A protein loop that mixes greasy side chains with polar backbone groups poses a double problem for a binder. Nonpolar surface must be covered closely, yet any polar group buried along with it needs a partner to replace the water it loses. The site considered here belongs to a DUF306 domain-containing protein from Pacificitalea manganoxidans, and the binder is a helical miniprotein of 85 residues. All structures and changes in binding come from a computer model that assesses predicted interfaces, and none is measured.

Target sequence: MYEFAPTGGVCLRRVFGVGRCRLAAAAIMVLAGSAISVQAEKTLSEFAGNQSEWVLVAIDGAPAPDGVTLTFPVPNRISGQGPCNSYSAQIVAPFPWFSLAGITATRMVCPALEAEQRYFSILEHMSAVELNGASMTLTGAGESLRYRAR

Starting binder sequence: QERRRKLERLLKELEEYRKTGKVTSMMLFEIFMDIEEIIYSILRNIDPKDEHARKVLRMYKKQKKKPKFDSEELIELIKEILKLV

Co-folded model of the target and the binder:
């Protein structure tokens, strides 16, 4: 539930989290006995489990390179091991969307670099996530990435 | 309805700035922050397979990557978001 509280330089509580109002008002709207419905927005990390490691098992239905992983170290970030390099990215859309603001990776050269470039290219264009038990599927731009929890 | 009215106000502001030529980077940043909040709120309730919502998300990410915001592109983004509300 989102609201602007009226007086005293109101920047509503929800606005504080993203685009801060320039006034830092710690206004707690408290009505005793009020059913204040704080609709907690679950992040993908809460749905996927913060401590789970997801292993890539398929790209577009074909077997994936070994050892490729994805984790959710904090609510709006991913990290993992690519075919050559470790990587991370910020998630910039709410569940059940999946969208990244660019991928940062280490710069090691290894024989799997072409597979890594393909993996990062596909991952950068994902737009949706589906979770089904120990299976997580990312889709976007006509491509898919399937992971399993380990 | 509240989101539609806010988007319409932002659009009017940007169009007025375009006419006068008096737009600053800070004004555009503040407008973008409002747009960002609205997009996040809207997408929560839209199926990620919706092609128009995907277009809006792509336009948003393009703006987010720029070192400076482009007022014409923000106008177009707002117009596309209005089609979702």
């Amino acid at each position: 539930m989102y609201e602007f509280a009226p007086t005293g330089g109101v920047c509503l509580r929800r606005v504080f989290g993203v685009g801060r109002c320039r006034l830092a008002a710690a206004a707690i709207m408290v009505l005793a006995g009020s059913a204040i419905s704080v609709q907690a927005e679950k992040t993908l990390s809460e749905f996927a489990g913060n401590q789970s490691e997801w292993v890539l098992v398929a790209i577009d239905g074909a077997p994936a390179p070994d050892g490729v992983t994805l984790t959710f170290p904090v609510p709006n970030r991913i990290s993992g091991q690519g075919p050559c390099n470790s990587y991370s990215a910020q998630i910039v859309a709410p569940f059940p969307w999946f969208s990244l603001a660019g991928i940062t990776a280490t710069r090691m050269v290894c024989p799997a670099l072409e597979a890594e470039q393909r993996y990062f290219s596909i991952l950068e264009h994902m737009s949706a996530v589906e979770l089904n038990g120990a299976s997580m599927t990312l889709t976007g731009a006509g491509e898919s990435l399937r992971y399993r929890a380990r | 309805q509240e989101r539609r009215r806010k988007l319409e106000r932002l659009l009017k502001e940007l169009e007025e700035y375009r006419k006068t030529g008096k737009v600053t980077s800070m004004m555009l940043f503040e407008i973008f922050m409002d747009i960002e909040e609205i997009i996040y709120s809207i997408l929560r309730n839209i199926d990620p397979k919706d092609e128009h919502a995907r277009k809006v998300l792509r336009m948003y990410k393009k703006q987010k990557k720029k070192p400076k915001f482009d007022s014409e592109e923000l106008i177009e983004l707002i117009k596309e978001i209005l089609k979702l509300v």

At the outset, the binder's second and third helices and their connecting loop meet a target loop that includes Val92, Ala93, Pro94, Pro96, Trp97 and Ser99, along with the strand residues Ser127 and Ala128. Each variant is compared with the parent sequence, the best design up to that point. Replacements are always made in the binder.

Changing proline 48 to glutamate and arginine 54 to glutamate is predicted to diminish binding sharply. In the parent, loop residue Pro48 rests against the target's Pro96, Trp97 and Ala128, while Arg54 of the third helix touches Trp97 and hydrogen-bonds to Ser127. The variant cannot be placed reliably, perhaps because carboxylates are costly to bury on this largely nonpolar patch.

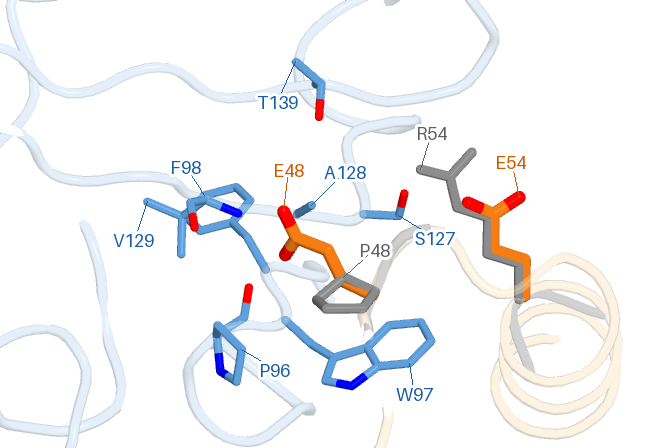
Proline 48 to glutamate and arginine 54 to glutamate are overlaid on the parent's pose near target Pro96, Trp97 and Ser127, with old side chains gray, new ones orange and target residues blue. Each close-up shows one of several predicted models, with close polar atoms joined by dashes; some don't hold up in repeat predictions, and the text doesn't count them.

Tyrosine 40 to histidine, paired with leucine 57 to methionine, is disfavored by the calculation. Tyr40, in the second helix, covers target Val92, Ala93 and Pro94; histidine hydrogen-bonds to the Val92 backbone but lies against only Pro94. In the third helix, Met57 keeps Ala93 and reaches Val92 as the binder moves, giving up leucine's contacts with Trp97 and Ser99. The new bond apparently does not repay the lost packing.

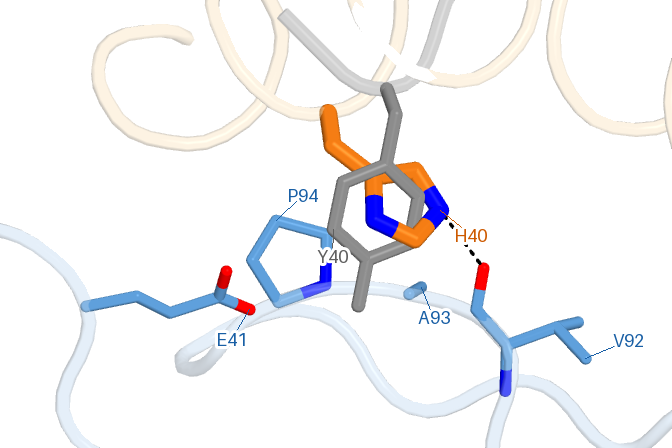
Tyrosine 40 to histidine is shown with target Glu41, Val92, Ala93 and Pro94.

A variant combining glutamate 30 to isoleucine, isoleucine 46 to arginine and lysine 61 to leucine comes out behind in the prediction. The repositioned binder gains a contact from Ile30 to target Arg13 and a hydrogen bond from Tyr40 to the Val92 backbone. However, Arg46 in the loop keeps only the backbone bond to Trp97, without isoleucine's packing. Leu61 in the third helix still touches Val92 but cannot make lysine's hydrogen bonds to Ser99 and the Leu100 backbone.

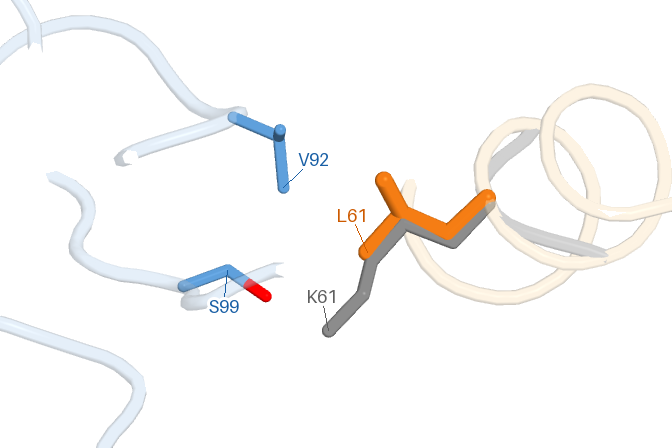
Lysine 61 to leucine appears near target Val92 and Ser99, with the old binder overlaid on the new pose.

With methionine 26 to glutamate, proline 48 to valine and leucine 57 to phenylalanine, predicted binding is reduced. Position 26 makes no lasting contact either way. Val48 loses target Ala128, and Phe57 trades Ala93 for Ser127. As the binder resettles, its Lys61 bonds to the Met126 backbone and releases Ser99, while its Leu43 and Ile46 stop packing against Pro94 and Trp97, respectively. The cost cannot be assigned to one replacement.

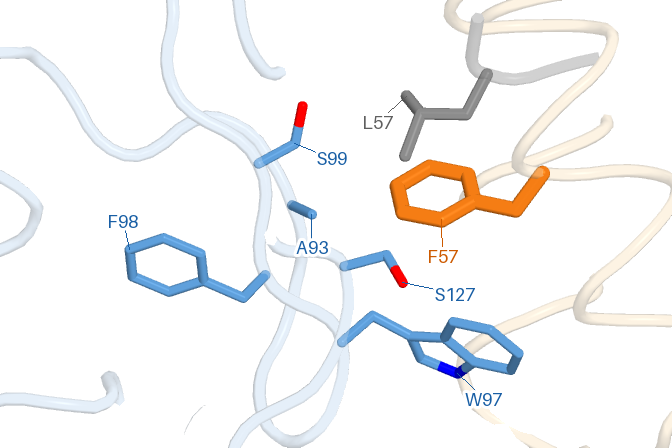
Leucine 57 to phenylalanine is shown with target Ala93, Trp97, Phe98, Ser99 and Ser127.

Arginine 9 to glutamate together with lysine 65 to arginine is predicted to boost binding. Neither position, in the first and third helices respectively, touches the target consistently before or after. The binder sits somewhat differently, but direct contacts do not explain the gain. This variant becomes the parent sequence.

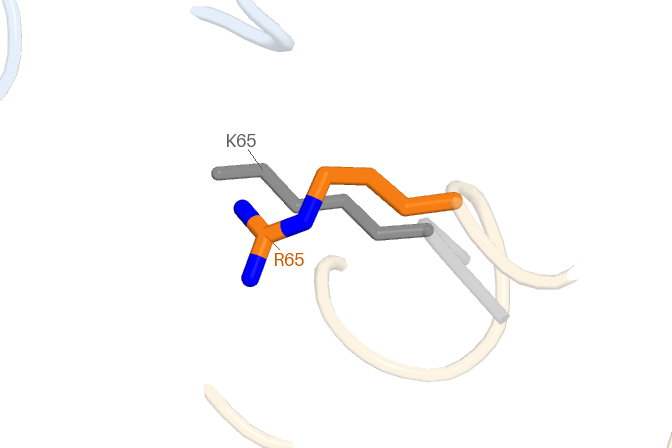
Lysine 65 to arginine is shown, with no target residue close enough to be drawn.

The calculation disfavors arginine 3 to glutamine with leucine 43 to phenylalanine. Position 3 stays clear of the target. In the second helix, Phe43 preserves leucine's contacts with target Pro94 and Trp97, including the backbone hydrogen bond. Yet the binder moves, drawing its Tyr60 off Val92 and its Lys64 off Ala101, so the larger ring may fit only at the expense of contacts elsewhere.

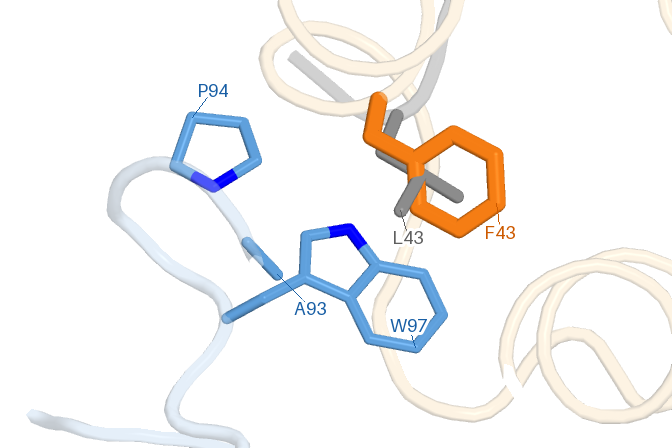
Leucine 43 to phenylalanine is shown with target Ala93, Pro94 and Trp97.

Tyrosine 40 to phenylalanine, leucine 57 to phenylalanine and lysine 64 to arginine together come out ahead in the prediction. Phe40 still covers target Val92, Ala93 and Pro94, though tyrosine's contact with Glu41 and hydrogen bond to Asn76 disappear. Where Leu57 reaches only Trp97 and Ser99 in the parent, Phe57 also spans Ala93, Phe98 and Ser127. Arg64, in the third helix, leaves Ala101, stays against Val92 and bonds to the Val92 backbone and Ser99.

The adjusted fit adds a salt bridge from binder Asp34 to target Arg20, while binder Leu43, Ile46 and Tyr60 each shed some packing. Broad coverage by Phe57 plausibly helps, although the same replacement appears in an earlier disfavored variant, so its value may depend on its neighbors. All three replacements pass into the new parent sequence.

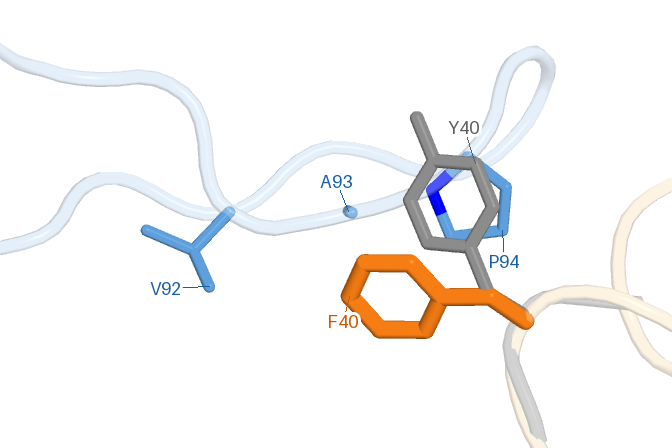
Tyrosine 40 to phenylalanine appears beside target Val92, Ala93 and Pro94, with the old binder overlaid on the new pose.

Predicted binding is greatly reduced by leucine 43 to lysine with aspartate 47 to glutamate. In the parent, Leu43 lies against target Trp97 and bonds to it through the backbone, whereas loop residue Asp47 only grazes it. No dependable bound arrangement emerges. A charge in place of leucine beside the indole ring is the likelier cause, though it is not tested alone.

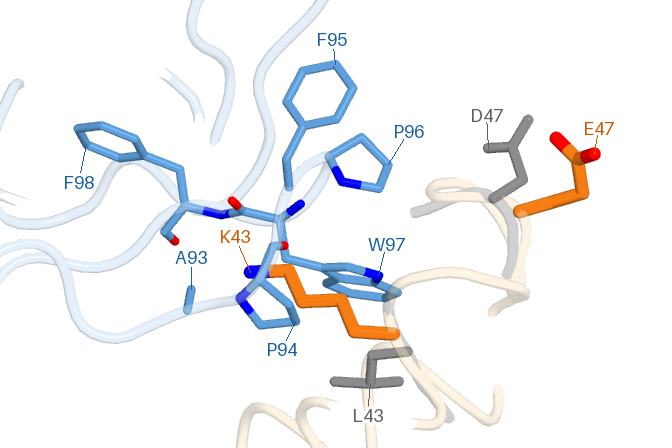
Leucine 43 to lysine and aspartate 47 to glutamate are overlaid on the parent's pose near target Pro94, Pro96 and Trp97.

Phenylalanine 40 to methionine plus arginine 64 to tryptophan falls far behind in the prediction. The pair removes the flat ring covering target Val92, Ala93 and Pro94 and the guanidinium group bonding to Ser99 and the Val92 backbone. A flexible chain and a bulky indole may substitute poorly for these, but the model finds no convincing complex to inspect.

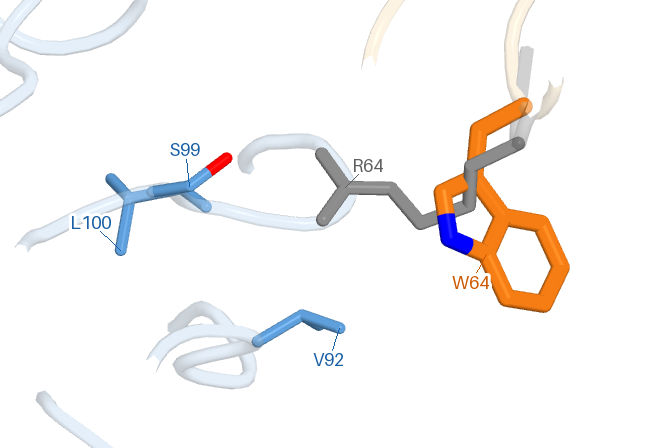
Arginine 64 to tryptophan is overlaid on the parent's pose near target Val92, Ser99 and Leu100.

Lysine 6 to tyrosine with phenylalanine 57 to tyrosine is strongly disfavored by the calculation. Lys6, in the first helix, only brushes target Arg20, while Phe57 sits among Ala93, Trp97, Phe98, Ser99 and Ser127. The variant's placement is uncertain. One reasonable inference is that the added hydroxyl at position 57 finds neither room nor a partner.

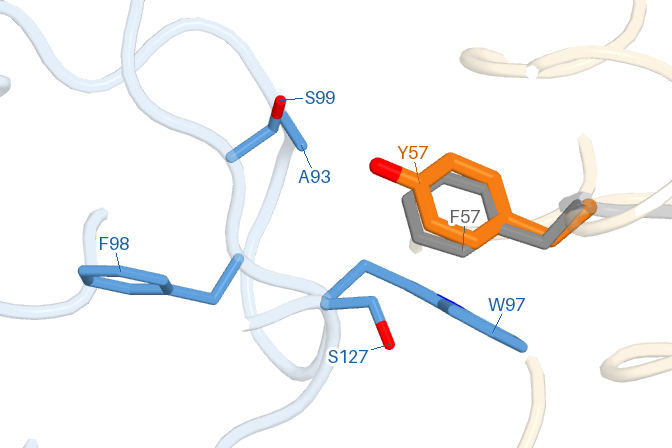
Phenylalanine 57 to tyrosine is shown with target Ala93, Trp97, Phe98, Ser99 and Ser127.

For arginine 54 to methionine with lysine 61 to glutamine, predicted binding is improved. Met54 keeps arginine's contact with target Trp97 and adds Ser127. Lys61 scarcely reaches Ser99 and Ser127 in the parent, but Gln61 nestles against both, hydrogen-bonding to them and to the backbones of Phe98 and Met126. An amide both donates and accepts hydrogen bonds, which probably suits this polar cluster.

The binder also moves so that its Arg58, in the third helix, bonds to target Ser127 and the His125 backbone and touches Ala141, while its Arg64 loses the bonds to Val92 and Ser99. Both replacements are carried forward in the parent sequence.

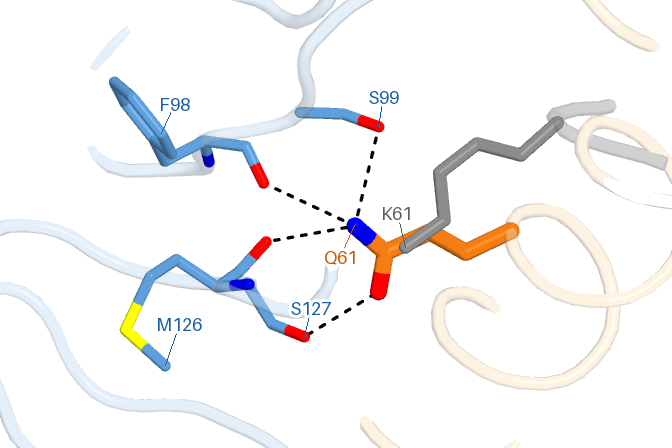
Lysine 61 to glutamine is shown with target Phe98, Ser99, Met126 and Ser127.

Aspartate 47 to tryptophan and proline 48 to leucine are together predicted to diminish binding greatly. Locally little changes: Trp47 only skims target Trp97, and Leu48 meets the same residues as proline. But the binder is displaced, losing the backbone bond from Ile46 to Trp97, the contact of Met54 with Ser127 and the bond from Arg58 to His125. Proline's restricted backbone may be holding the loop in shape.

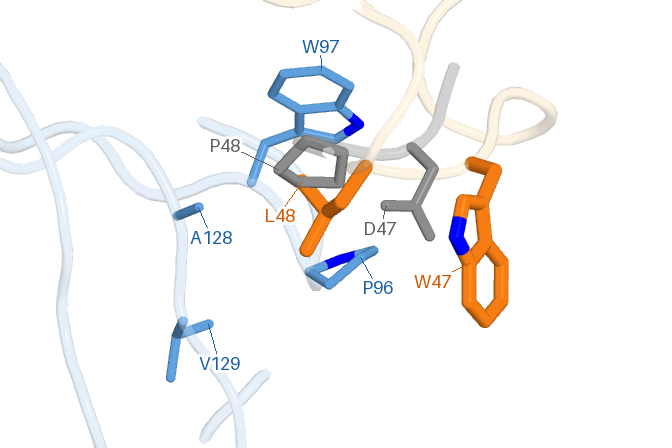
Proline 48 to leucine and aspartate 47 to tryptophan are shown with target Pro96, Trp97, Ala128 and Val129.

Proline 48 to glutamate, this time with phenylalanine 57 to isoleucine, comes out far behind in the prediction. Glu48 retains proline's neighbors but brings a charge among them. The smaller, branched Ile57 keeps target Trp97 and Ser127 while losing Ala93, Phe98 and Ser99. In the altered complex, binder Met54 leaves Ser127 and Arg58 loses its hydrogen bonds, suggesting a looser seating of the third helix.

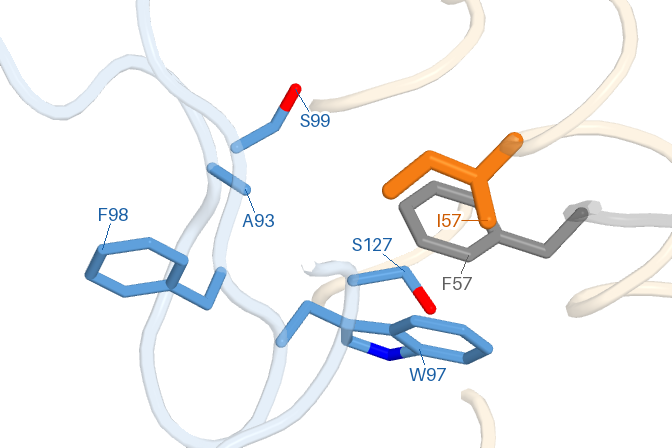
Phenylalanine 57 to isoleucine is shown with target Ala93, Trp97, Phe98, Ser99 and Ser127.

The calculation heavily disfavors the combination of glutamate 30 to glycine, phenylalanine 40 to tyrosine and proline 48 to glutamate. Gly30 gives up a faint contact with target Arg20 and may destabilize the second helix. Tyr40 retains phenylalanine's packing and adds a bond to the Val92 backbone, while Glu48 loses Ala128 as the binder moves. These modest contact changes hardly account for so large a drop.

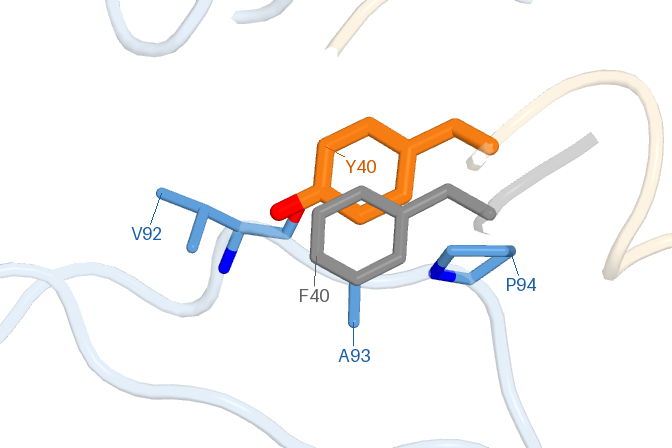
Phenylalanine 40 to tyrosine is shown with target Val92, Ala93 and Pro94.

Replacing proline 48 with aspartate and arginine 58 with methionine is predicted to diminish binding. Asp48 stays against target Pro96 and Trp97 but loses Ala128. Met58 cannot reproduce arginine's hydrogen bonds to Ser127 and the His125 backbone, and only grazes Ser127 and Ala141. The binder stays in place, so the cost is probably local to these positions.

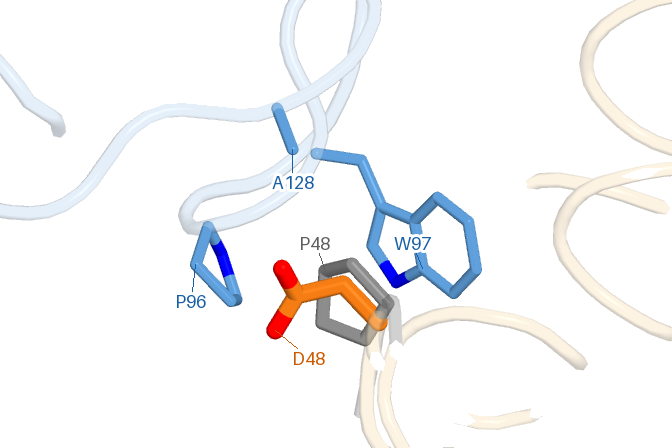
Proline 48 to aspartate is shown with target Pro96, Trp97 and Ala128.

With leucine 43 to arginine and proline 48 to leucine, predicted binding is severely reduced. Both original residues lie against target Trp97, and without them the model settles on no credible complex. As with lysine, a charge at position 43 may suit the indole's surroundings poorly, though the loss of proline could matter as much.

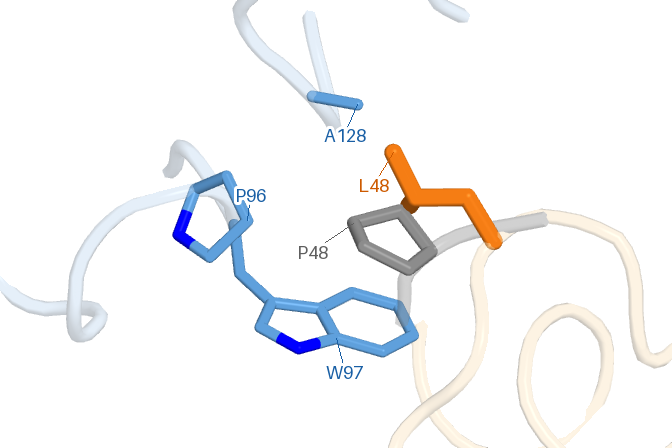
Proline 48 to leucine is overlaid on the parent's pose near target Pro96, Trp97 and Ala128.

Isoleucine 46 to leucine, alanine 53 to serine and arginine 58 to lysine are jointly disfavored by the calculation. Leu46 and the third helix's Ser53 preserve their predecessors' contacts with target Trp97. Lys58 keeps the charge but loses arginine's hydrogen bonds and its contact with Ala141, suggesting that guanidinium reach and geometry matter. In the changed fit, binder Leu43 regains Pro94, but Phe40 slips off Ala93 and Pro94, and Arg44 no longer lies against Glu41.

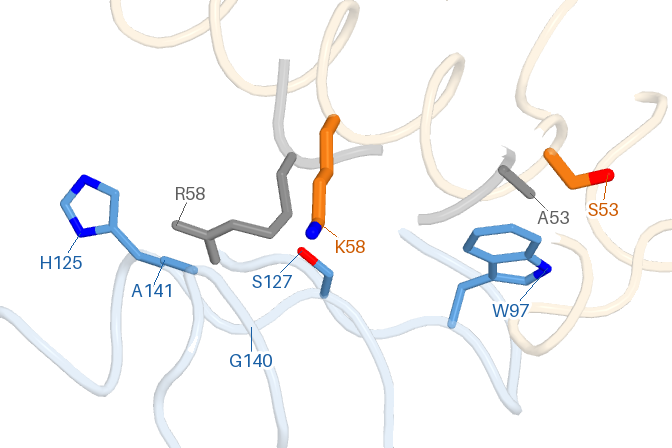
Arginine 58 to lysine and alanine 53 to serine are shown with target Trp97, His125, Ser127 and Ala141.

Phenylalanine 40 to tyrosine, lysine 49 to glutamate and methionine 54 to arginine leave the variant far behind in the prediction. Tyr40 loses target Val92, Arg54 keeps Trp97 but loses Ser127, and loop position 49 has no steady partner either way. The binder moves, and its Arg58 parts from His125, Ser127 and Ala141. Since those contacts first appear alongside Met54, methionine may help position Arg58.

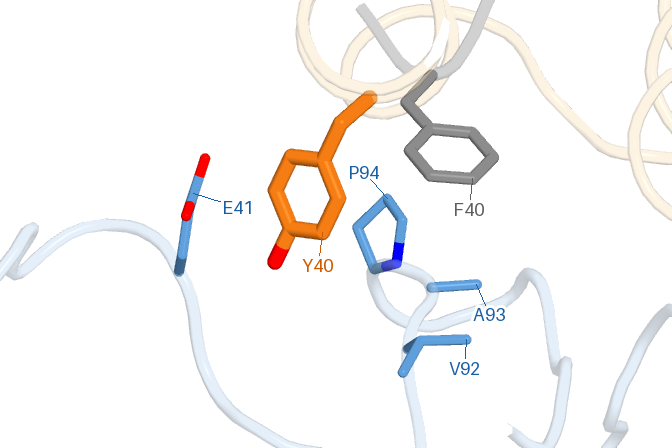
Phenylalanine 40 to tyrosine is shown with target Glu41, Val92, Ala93 and Pro94.

The best design overall is the parent sequence carrying Glu9, Phe40, Met54, Phe57, Gln61, Arg64 and Arg65. It comes out far ahead of the starting binder in the prediction, with a confidently modelled interface in which Arg65 now touches and hydrogen-bonds to target His125.

Final binder sequence: QERRRKLEELLKELEEYRKTGKVTSMMLFEIFMDIEEIIFSILRNIDPKDEHAMKVFRMYQKQRRKPKFDSEELIELIKEILKLV

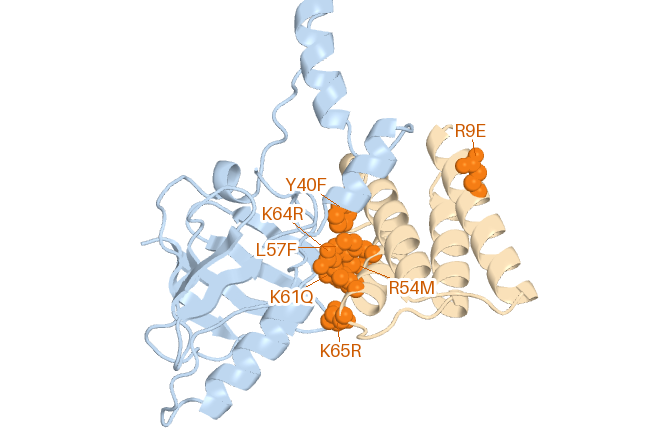
The whole final complex is shown with the target pale blue, the binder pale orange and side chains that differ from the start as orange spheres.

The predictions favor a nonpolar enclosure of the target's Trp97, formed by binder Leu43, Ile46, Pro48, Ala53, Met54 and Phe57, with backbone hydrogen bonds from positions 43 and 46. Phenylalanine is favored both at 57 and at 40, where it covers target Val92, Ala93 and Pro94 while binder Arg64 also meets Val92. Beside this core, the model prefers polar groups of suitable geometry: glutamine at 61 for target Ser99, Ser127 and the nearby backbone, and arginine at 58 for His125 and Ser127. Salt bridges from binder Asp34 to target Arg20 and from binder Arg44 to target Glu41 complete the interface.

Because the replacements come in groups, each preference remains an inference. The predictions argue against charge at 43, against adding a hydroxyl to the ring at 40 or 57, against exchanging Arg58 for lysine or methionine, and most consistently against replacing Pro48, since every variant without it is disfavored.